The target is a DUF3558 domain-containing protein.

Target sequence: MKHHIGRSAAVLVTLAALATGCGGAGSDTTTKPATGGSAGTGSGSGGSAVGKADFGTVFRTEERFKQALPDPASMAGWTPRSASADIEEAPEPAASCGADADWYCARIARGEADYEAFGEEAQFDLTAFADEKAAQDACRKEKSWSAKYTKAGVAPVAGVESHAYYRNAGSLDGLYLTLCLGTTVAQVTLEGEGSSLDPATAHSLAQIFVPRIQKAAAAS

Starting minibinder sequence: MKRREELKINFDQIAALLEEDGDEPTSMMFDQVNRYAKRAERVLGIKIPATEKERYRIYKEFMK

Modelled complex:
């Protein structure tokens, strides 16, 4: 259960963008966004070919983010809400980038793609960091921060450290899955009003996302 | 009033994220704030500070 402490911001709320209804996709190996029905990278990943130390450097261009982020062909049953990659240059040093925010200022590039179906939004985010330590610090902080929320039982992608939780914010309920991948942090978010944000769906989406990230990193 | 509903959801999400996570914001929290801020800018036809660094600075000022 989520509680707001005190003040309403002067906030206007828009409800309509999330046409929710999650397919419990899972046929990447066995379920709906399936190895048979979508891009299906086989049940394995290209994982052993991945140079963990270079993920952040590899993901500095719009082209690399497009290769890593799920495309409409891999997202059968979902409608693209946006397909643009927002690429942030390395942040310039500033007084506001102190110790409390070093992980935020250490990111060098980020891409996102959003999809919707059945009253839910599926958001994919890939954030590149300068090195593996920065990415691991960010991932650890996200995990530590999330400990105050109800843990979501998302099955892990083999060989990939992850954590997931439920969070209600504002007028939306959400399931947030974070995946720690070398010099990057990948995130899969399900959001919608009303509540069956299915962990199996998040797992199936991660099964689409992770192999694409690994393949894009290896293709340099 | 689809535009107005969308704006309300976006600002409500921004406010909730900033109020709930204010002690030690994470990159996910700032990314979600930026996502909803960008959606709100599109509805309003204006620019809220252009970089995530500036949005982060504004956030820190609110949290002091």
């Amino acid at each position: 259960m989520k509680h707001h402490i005190g003040r309403s911001a002067a906030v206007l709320v828009t409800l309509a963008a999330l046409a929710t209804g999650c397919g419990g996709a899972g046929s990447d190996t066995t379920t709906k966004p399936a190895t048979g029905g979508s891009a299906g990278t086989g049940s394995g990943s290209g994982g052993s070919a991945v140079g963990k130390a270079d993920f952040g450097t590899v993901f500095r261009t719009e082209e690399r983010f497009k290769q890593a982020l799920p495309d409409p062909a891999s997202m059968a049953g979902w409608t693209p809400r946006s397909a643009s990659a927002d690429i942030e240059e390395a942040p310039e040093p500033a007084a506001s980038c102190g110790a409390d925010a070093d992980w935020y200022c250490a990111r060098i590039a980020r891409g996102e793609a959003d999809y919707e179906a059945f009253g839910e939004e599926a958001q994919f985010d890939l954030t590149a960091f300068a090195d593996e330590k920065a990415a691991q610090d960010a991932c650890r902080k996200e995990k530590s921060w999330s400990a105050k929320y109800t843990k979501a039982g998302v099955a892990p992608v083999a060989g990939v450290e992850s954590h997931a939780y439920y969070r209600n914010a504002g007028s939306l309920d959400g399931l947030y899955l974070t995946l720690c991948l070398g010099t990057t942090v990948a995130q899969v978010t399900l959001e919608g009003e009303g509540s069956s944000l299915d962990p199996a769906t998040a797992h199936s989406l991660a099964q689409i996302f992770v192999p694409r990230i690994q393949k894009a990193a290896a293709a340099s | 009033m689809k535009r107005r509903e969308e704006l309300k959801i976006n600002f409500d999400q921004i406010a909730a994220l900033l109020e709930e996570d204010g002690d030690e914001p994470t990159s996910m929290m700032f990314d979600q704030v930026n996502r909803y801020a960008k959606r709100a800018e599109r509805v309003l036809g204006i620019k809220i500070p252009a970089t995530e660094k500036e949005r982060y600075r504004i956030y820190k000022e609110f949290m002091k």

All structures and binding effects described here are computed predictions, and none has been measured.

The first design combines Ser27Pro, at the start of the binder's helix 2, with Arg57Glu and Phe62Leu in helix 3. Of the original residues, only Ser27 has a steady partner, target Trp103. Together the mutations are expected to enhance affinity, and this design becomes the incumbent. Pro27 rests against target Trp103 and Tyr104 in a shifted pose, Glu57 sits near the like-charged target Asp102, and Leu62 makes no lasting contact. Proline suits both a helix start and aromatic neighbours, but its contribution is not isolated.

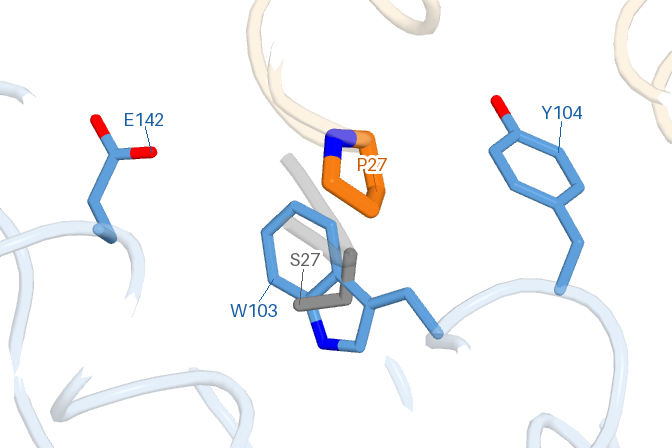
Ser27Pro, with the old side chain in gray, the new one in orange, and target Trp103, Tyr104 and Glu142 in blue. These views use one predicted model apiece and draw its polar contacts as dashes; some don't hold up in repeat predictions, and the text doesn't count them.

Glu19Ala shortens a helix 1 side chain that has no regular contact with the target. Predicted affinity is essentially unchanged, so the incumbent stays. The pose moves, but Ala19 finds no partner either, which probably explains the indifference.

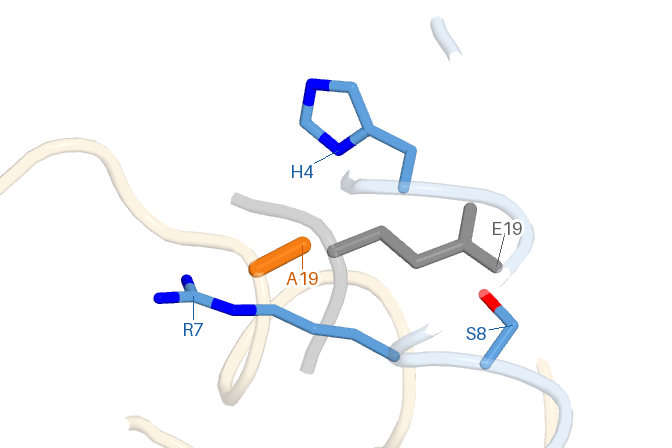
Glu19Ala, shown with target His4, Arg7 and Ser8.

Phe30His and Arg39Glu in helix 2 come with Tyr59His in helix 3. Phe30 grazes target Tyr104, Tyr59 has no steady partner, and Arg39 forms salt bridges with target Asp114 and Glu121, close to target Arg81. The combination is expected to reduce affinity sharply. No reliable bound pose emerges. Placing a glutamate against acidic residues is a plausible cause, though the histidines may also contribute.

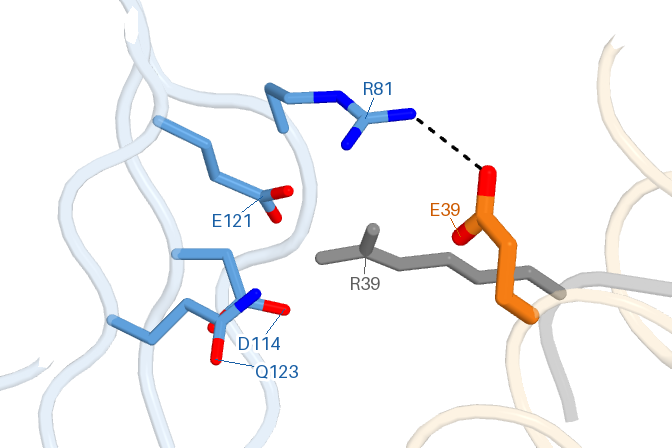
Arg39Glu among target Arg81, Asp114, Glu121 and Gln123.

Asp12Ser, Arg35Asn and Arg55Phe place a mutation in each helix. Asp12 brushes target Gly170 and Ser171, and Arg55 has no consistent contact. Arg35 pairs with the target's acidic cluster of Glu112, Asp114 and Asp125. A large reduction in affinity is expected, and the binder cannot be placed with confidence. Short, neutral asparagine cannot supply arginine's salt bridges, making it the likeliest culprit in the group.

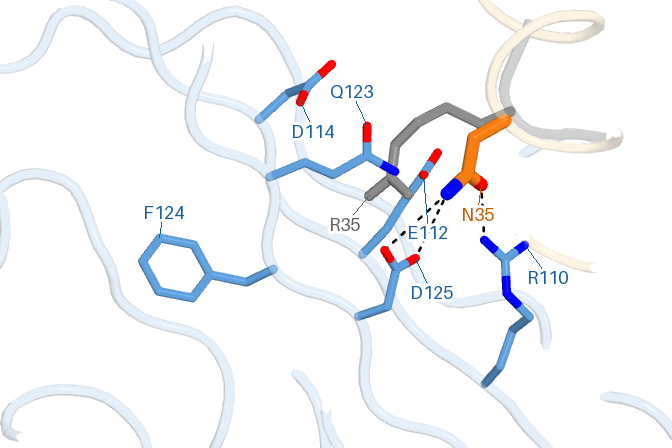
Arg35Asn with nearby target residues, including Glu112, Asp114 and Asp125.

The next design carries Gln13Met, Tyr36Glu and Tyr56Phe, in helices 1, 2 and 3 respectively. Gln13 hydrogen-bonds to the target backbone at Ala169, Ser171 and Leu172. Tyr36 lies against target Leu172 and hydrogen-bonds to target Glu191, while Tyr56 touches target Tyr104. These mutations are expected to reduce affinity greatly, and they leave the pose uncertain. Methionine cannot reproduce glutamine's hydrogen bonds, and Glu36 would face another acid, so either could be responsible.

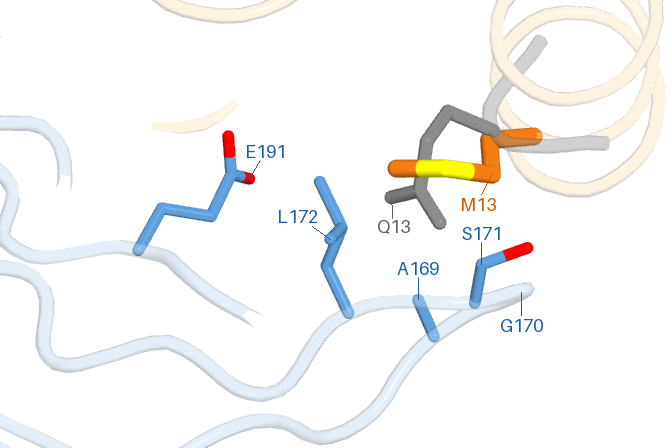
Gln13Met overlaid on the incumbent's pose, with target Ala169, Gly170, Ser171 and Leu172.

Tyr36Arg alone replaces the helix 2 ring that meets target Leu172 and Glu191. It is expected to reduce affinity by a wide margin, with no trustworthy pose to inspect. Although arginine could in principle pair with the target glutamate, the site seems to favor tyrosine's combination of a flat ring and a hydroxyl over a charged side chain.

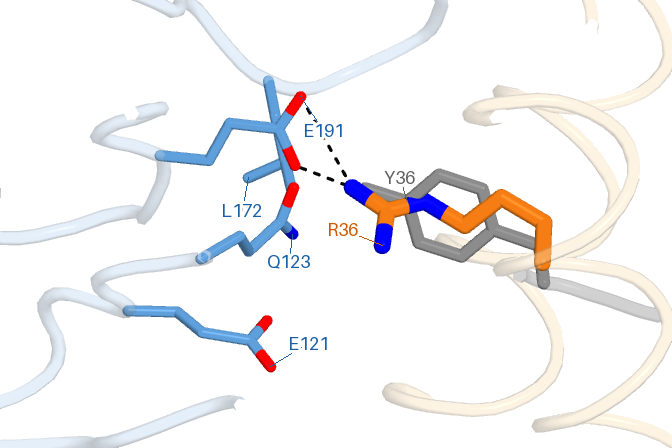
Tyr36Arg beside target Glu121, Gln123, Leu172 and Glu191.

Gln13Phe, also alone, changes the helix 1 amide that bonds to the target backbone at Ala169, Ser171 and Leu172. The expected result is a steep reduction in affinity, and no convincing complex forms. The phenyl ring is bulkier and lacks the amide's hydrogen-bonding groups, suggesting that nonpolar contact is a poor substitute here.

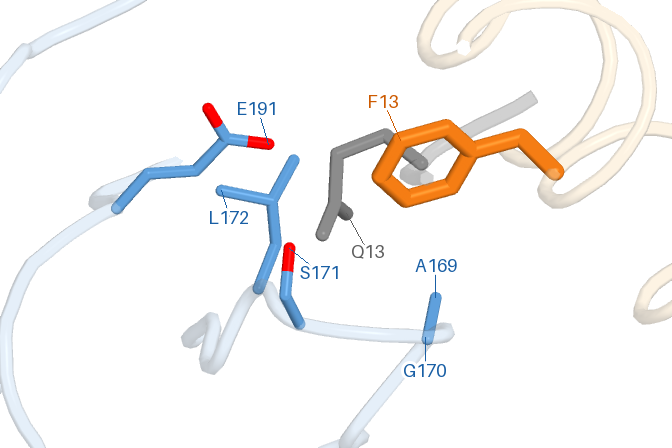
Gln13Phe next to target Ala169, Ser171, Leu172 and Glu191.

Ala16Gln, Met28Tyr and Arg55Ile are made together. Ala16 in helix 1 touches target Ala169, Met28 in helix 2 lies against target Trp103 and Glu142, and Arg55 in helix 3 has no steady partner. This set is expected to reduce affinity severely. Crowding by Gln16 or Tyr28 is possible, but without a dependable pose the cause remains open.

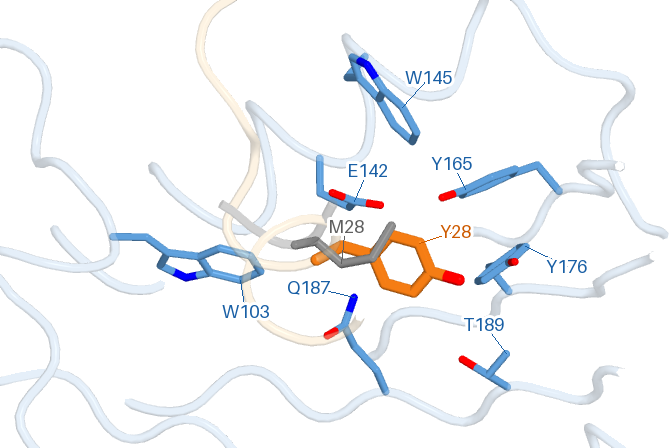
Met28Tyr overlaid on the incumbent's pose, with target residues including Trp103, Glu142, Trp145 and Tyr176.

Asp21His alters the binder loop after helix 1, where the aspartate only skims target Lys148. It is expected to enhance affinity greatly and is carried forward in the new incumbent. His21 has no steady contact in this model, but the binder settles differently. Pro25 meets target Trp103, Pro27 reaches target Ala138, and the Met28 backbone hydrogen-bonds to target Glu142. Binder Glu57 also leaves the vicinity of target Asp102. The benefit may therefore be indirect, arising from a better seating of the loop and helix 2.

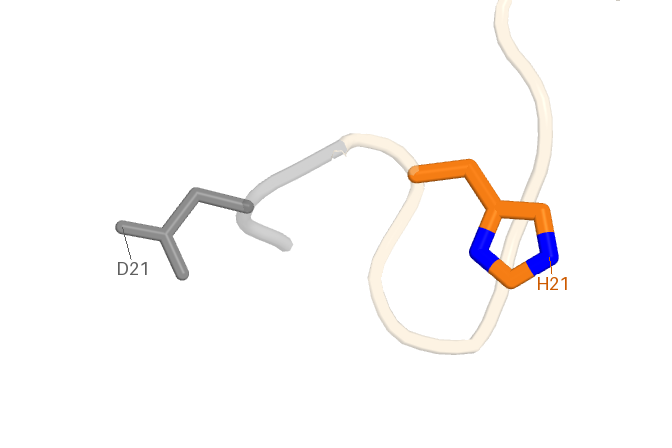
Asp21His, with the earlier binder overlaid on the new pose and no target residue near enough to draw.

In the same loop, Thr26Phe replaces a residue that touches target Lys141 and Trp145 and hydrogen-bonds to target Glu142. This mutation is expected to reduce affinity. Phe26 keeps only the tryptophan contact, and binder Pro25 loses its packing with target Trp103. New interactions elsewhere, including a hydrogen bond from His21 to target Tyr149, apparently do not make up for the small polar threonine.

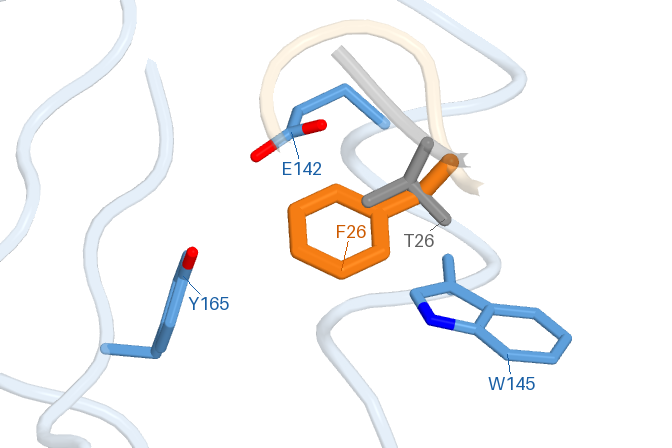
Thr26Phe with target Glu142, Trp145 and Tyr165, the earlier binder overlaid on the new pose.

Glu20Ala trims a helix 1 residue that hydrogen-bonds to target Tyr149 and forms a salt bridge with target Arg167. A reduction in affinity is expected. Ala20 scarcely reaches the tyrosine and no other contact changes, which points to the missing carboxylate as the cause.

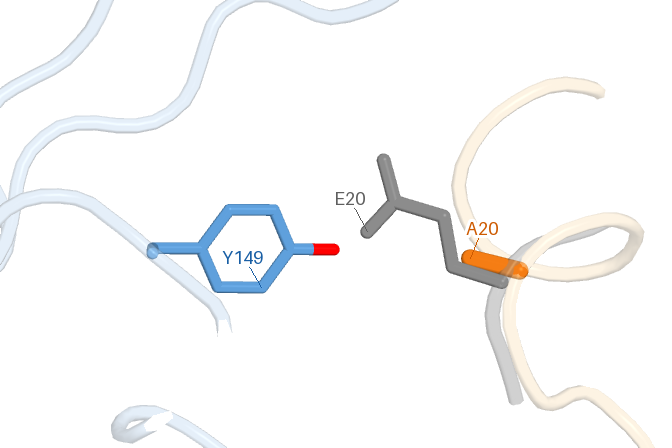
Glu20Ala beside target Tyr149, the earlier binder overlaid on the new pose.

Asp31Ala removes a helix 2 charge that pairs with target Arg110 but also lies against the acidic target Asp125. The change is expected to enhance affinity, and the design takes over as incumbent. Ala31 still touches target Arg110, and binder Lys38 gains a hydrogen bond to target Ser84. Relieving the repulsion between acids probably outweighs the lost salt bridge.

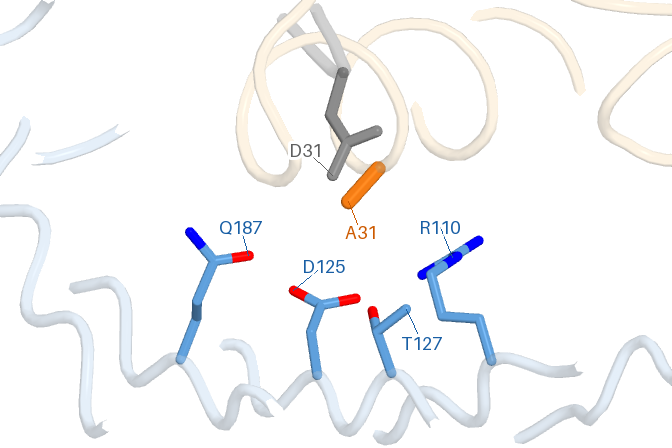
Asp31Ala among target Arg110, Asp125, Thr127 and Gln187.

Another design joins Pro25Asp, Met29Glu and Lys53Met. In the first loop, Pro25 packs against target Trp103 and bonds to it through the backbone. Met29 in helix 2 touches target Trp145. Lys53 in helix 3 contacts target Glu88 and hydrogen-bonds with target Tyr104 and Arg107. The mutations are expected to reduce affinity drastically, and the bound arrangement is unresolved. Acids may sit poorly against the tryptophans, and methionine lacks lysine's hydrogen-bonding tip, but these effects cannot be separated.

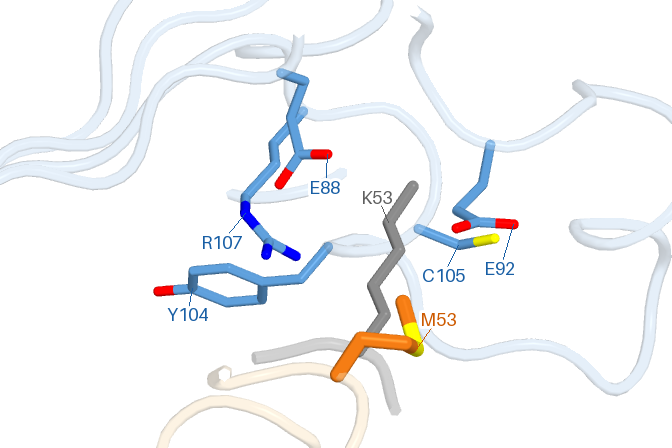
Lys53Met with target Glu88, Glu92, Tyr104 and Arg107.

Leu7Ile and Leu17Tyr in helix 1 accompany Glu52Asn in helix 3. The leucines touch target Leu12 and Arg167, respectively. Glu52 forms salt bridges with target Arg107 and Arg110, though target Asp86 and Glu112 are close by. Here a large reduction in affinity is expected. In the shifted pose, Tyr17 hydrogen-bonds to target Arg167, but Ile7 and Asn52 have no steady partners and Pro25 leaves target Trp103. The lost salt bridges are a likely contributor.

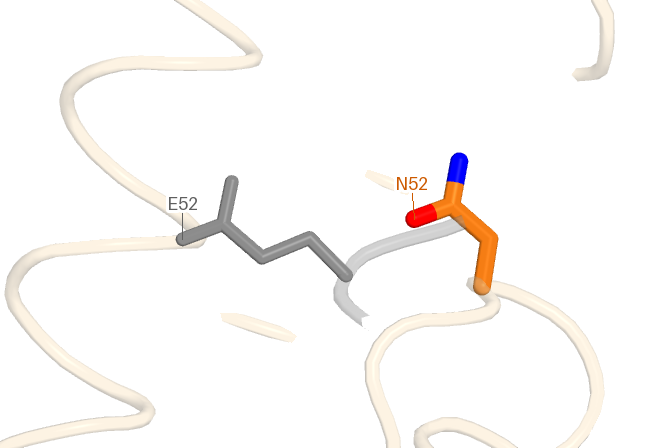
Glu52Asn, with the earlier binder overlaid on the new pose and no target residue within drawing range.

Lys47Val changes the loop between helices 2 and 3, where the lysine has no lasting target contact. Affinity is expected to stay about level, and the incumbent is retained. Val47 just grazes target Ala19, probably too lightly to matter, and binder Lys38 loses its bond to target Ser84 at little apparent cost.

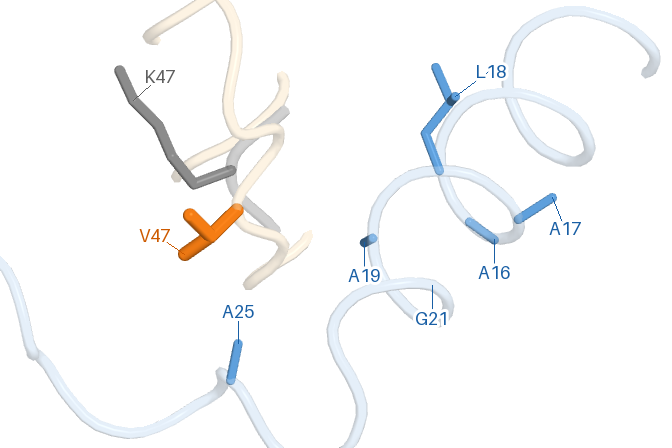
Lys47Val with target residues including Ala17, Leu18 and Ala19.

Gln13His, Met28Phe and Leu62Tyr span the three helices. In the incumbent, Gln13 bonds to the backbone of target Ser171 and Leu172, Met28 lies against target Trp145 and Tyr176, and Leu62 touches target Val11. The design is expected to reduce affinity. Although the pose shifts, Phe28 and Tyr62 keep their predecessors' partners, whereas His13 retains only packing with target Leu172. Losing glutamine's hydrogen bonds is a plausible explanation, consistent with the methionine and phenylalanine variants at position 13.

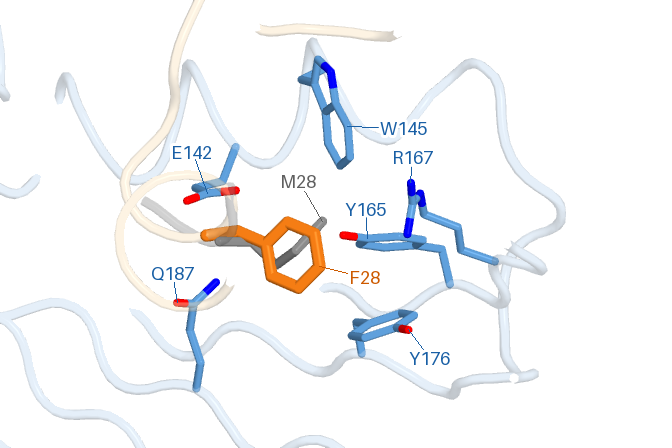
Met28Phe among target residues including Glu142, Trp145 and Tyr176.

Glu52Arg reverses the helix 3 charge that pairs with target Arg107 and Arg110. On its own, it is expected to reduce affinity sharply. Arg52 finds a salt bridge with target Glu92 but sits near the positive target Arg107, and as the pose shifts, binder Met28 loses target Trp145. Taken with the asparagine variant, this suggests that the position needs a negative charge.

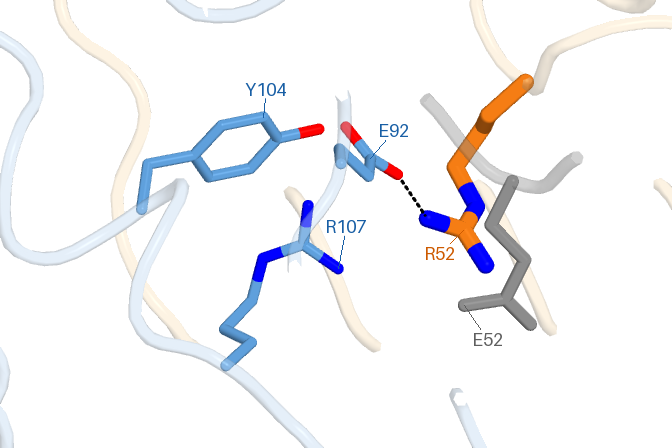
Glu52Arg with target Glu92, Tyr104 and Arg107, the earlier binder overlaid on the new pose.

Phe30Leu in helix 2 is combined with Lys47Asp and Pro49Gly in the following loop. Phe30 nestles against target Trp103, Tyr104 and Arg107, while neither loop residue has a steady partner. Little change in affinity is expected, so the incumbent stands. Leu30 keeps the same neighbours in a shifted pose, and Gly49 brushes target His4. A nonpolar side chain may be enough at position 30, even without a ring.

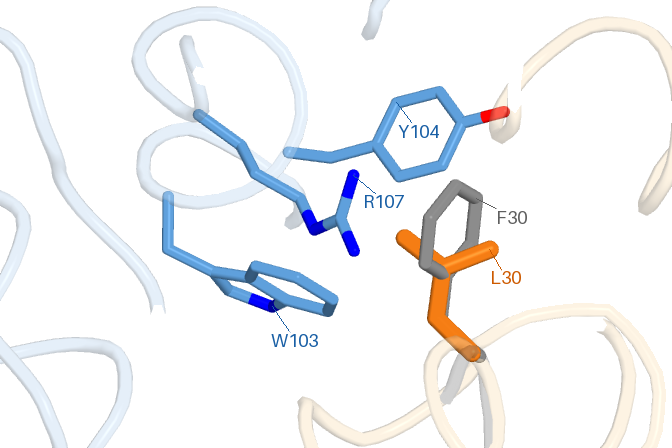
Phe30Leu against target Trp103, Tyr104 and Arg107.

The best design overall carries Asp21His, Ser27Pro, Asp31Ala, Arg57Glu and Phe62Leu. Together these are expected to enhance affinity greatly over the start, and the interface is modelled with confidence.

Final sequence: MKRREELKINFDQIAALLEEHGDEPTPMMFAQVNRYAKRAERVLGIKIPATEKERYEIYKELMK

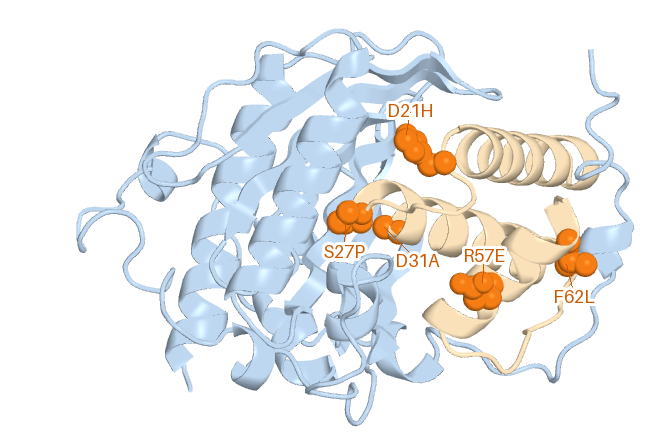
The final complex, with the target in pale blue, the binder in pale orange, and side chains that differ from the start as orange spheres.

The predictions favor a binder that matches the target's charges patch by patch. Binder Arg35 and Arg39 face the acidic surface of target Glu112, Asp114, Glu121 and Asp125, although both were changed only alongside other residues. Single mutations support an acid at binder position 52, facing target Arg107 and Arg110, and at position 20, facing target Arg167 and Tyr149. Position 31, where the target presents both charges, does better with a small neutral alanine than with aspartate.

They also favor specific hydrogen-bonding groups on the binder: the Gln13 amide for the target backbone at Ser171 and Leu172, the Tyr36 hydroxyl for target Glu191, and the Thr26 hydroxyl for target Glu142. Around target Trp103, Tyr104 and Trp145, the preferred binder surface is largely nonpolar, formed by Pro25, Pro27, Met28, Met29 and phenylalanine or leucine at position 30. Histidine is strongly preferred to aspartate at position 21, and in the final model it reaches target Trp145.

Binder positions 19, 47 and 49 appear tolerant of the changes tried. The predictions argue against neutralizing or reversing the matched charges, replacing Gln13 or Thr26 with nonpolar bulk, putting a charge at position 36 and, less certainly, adding acids beside the target's tryptophans.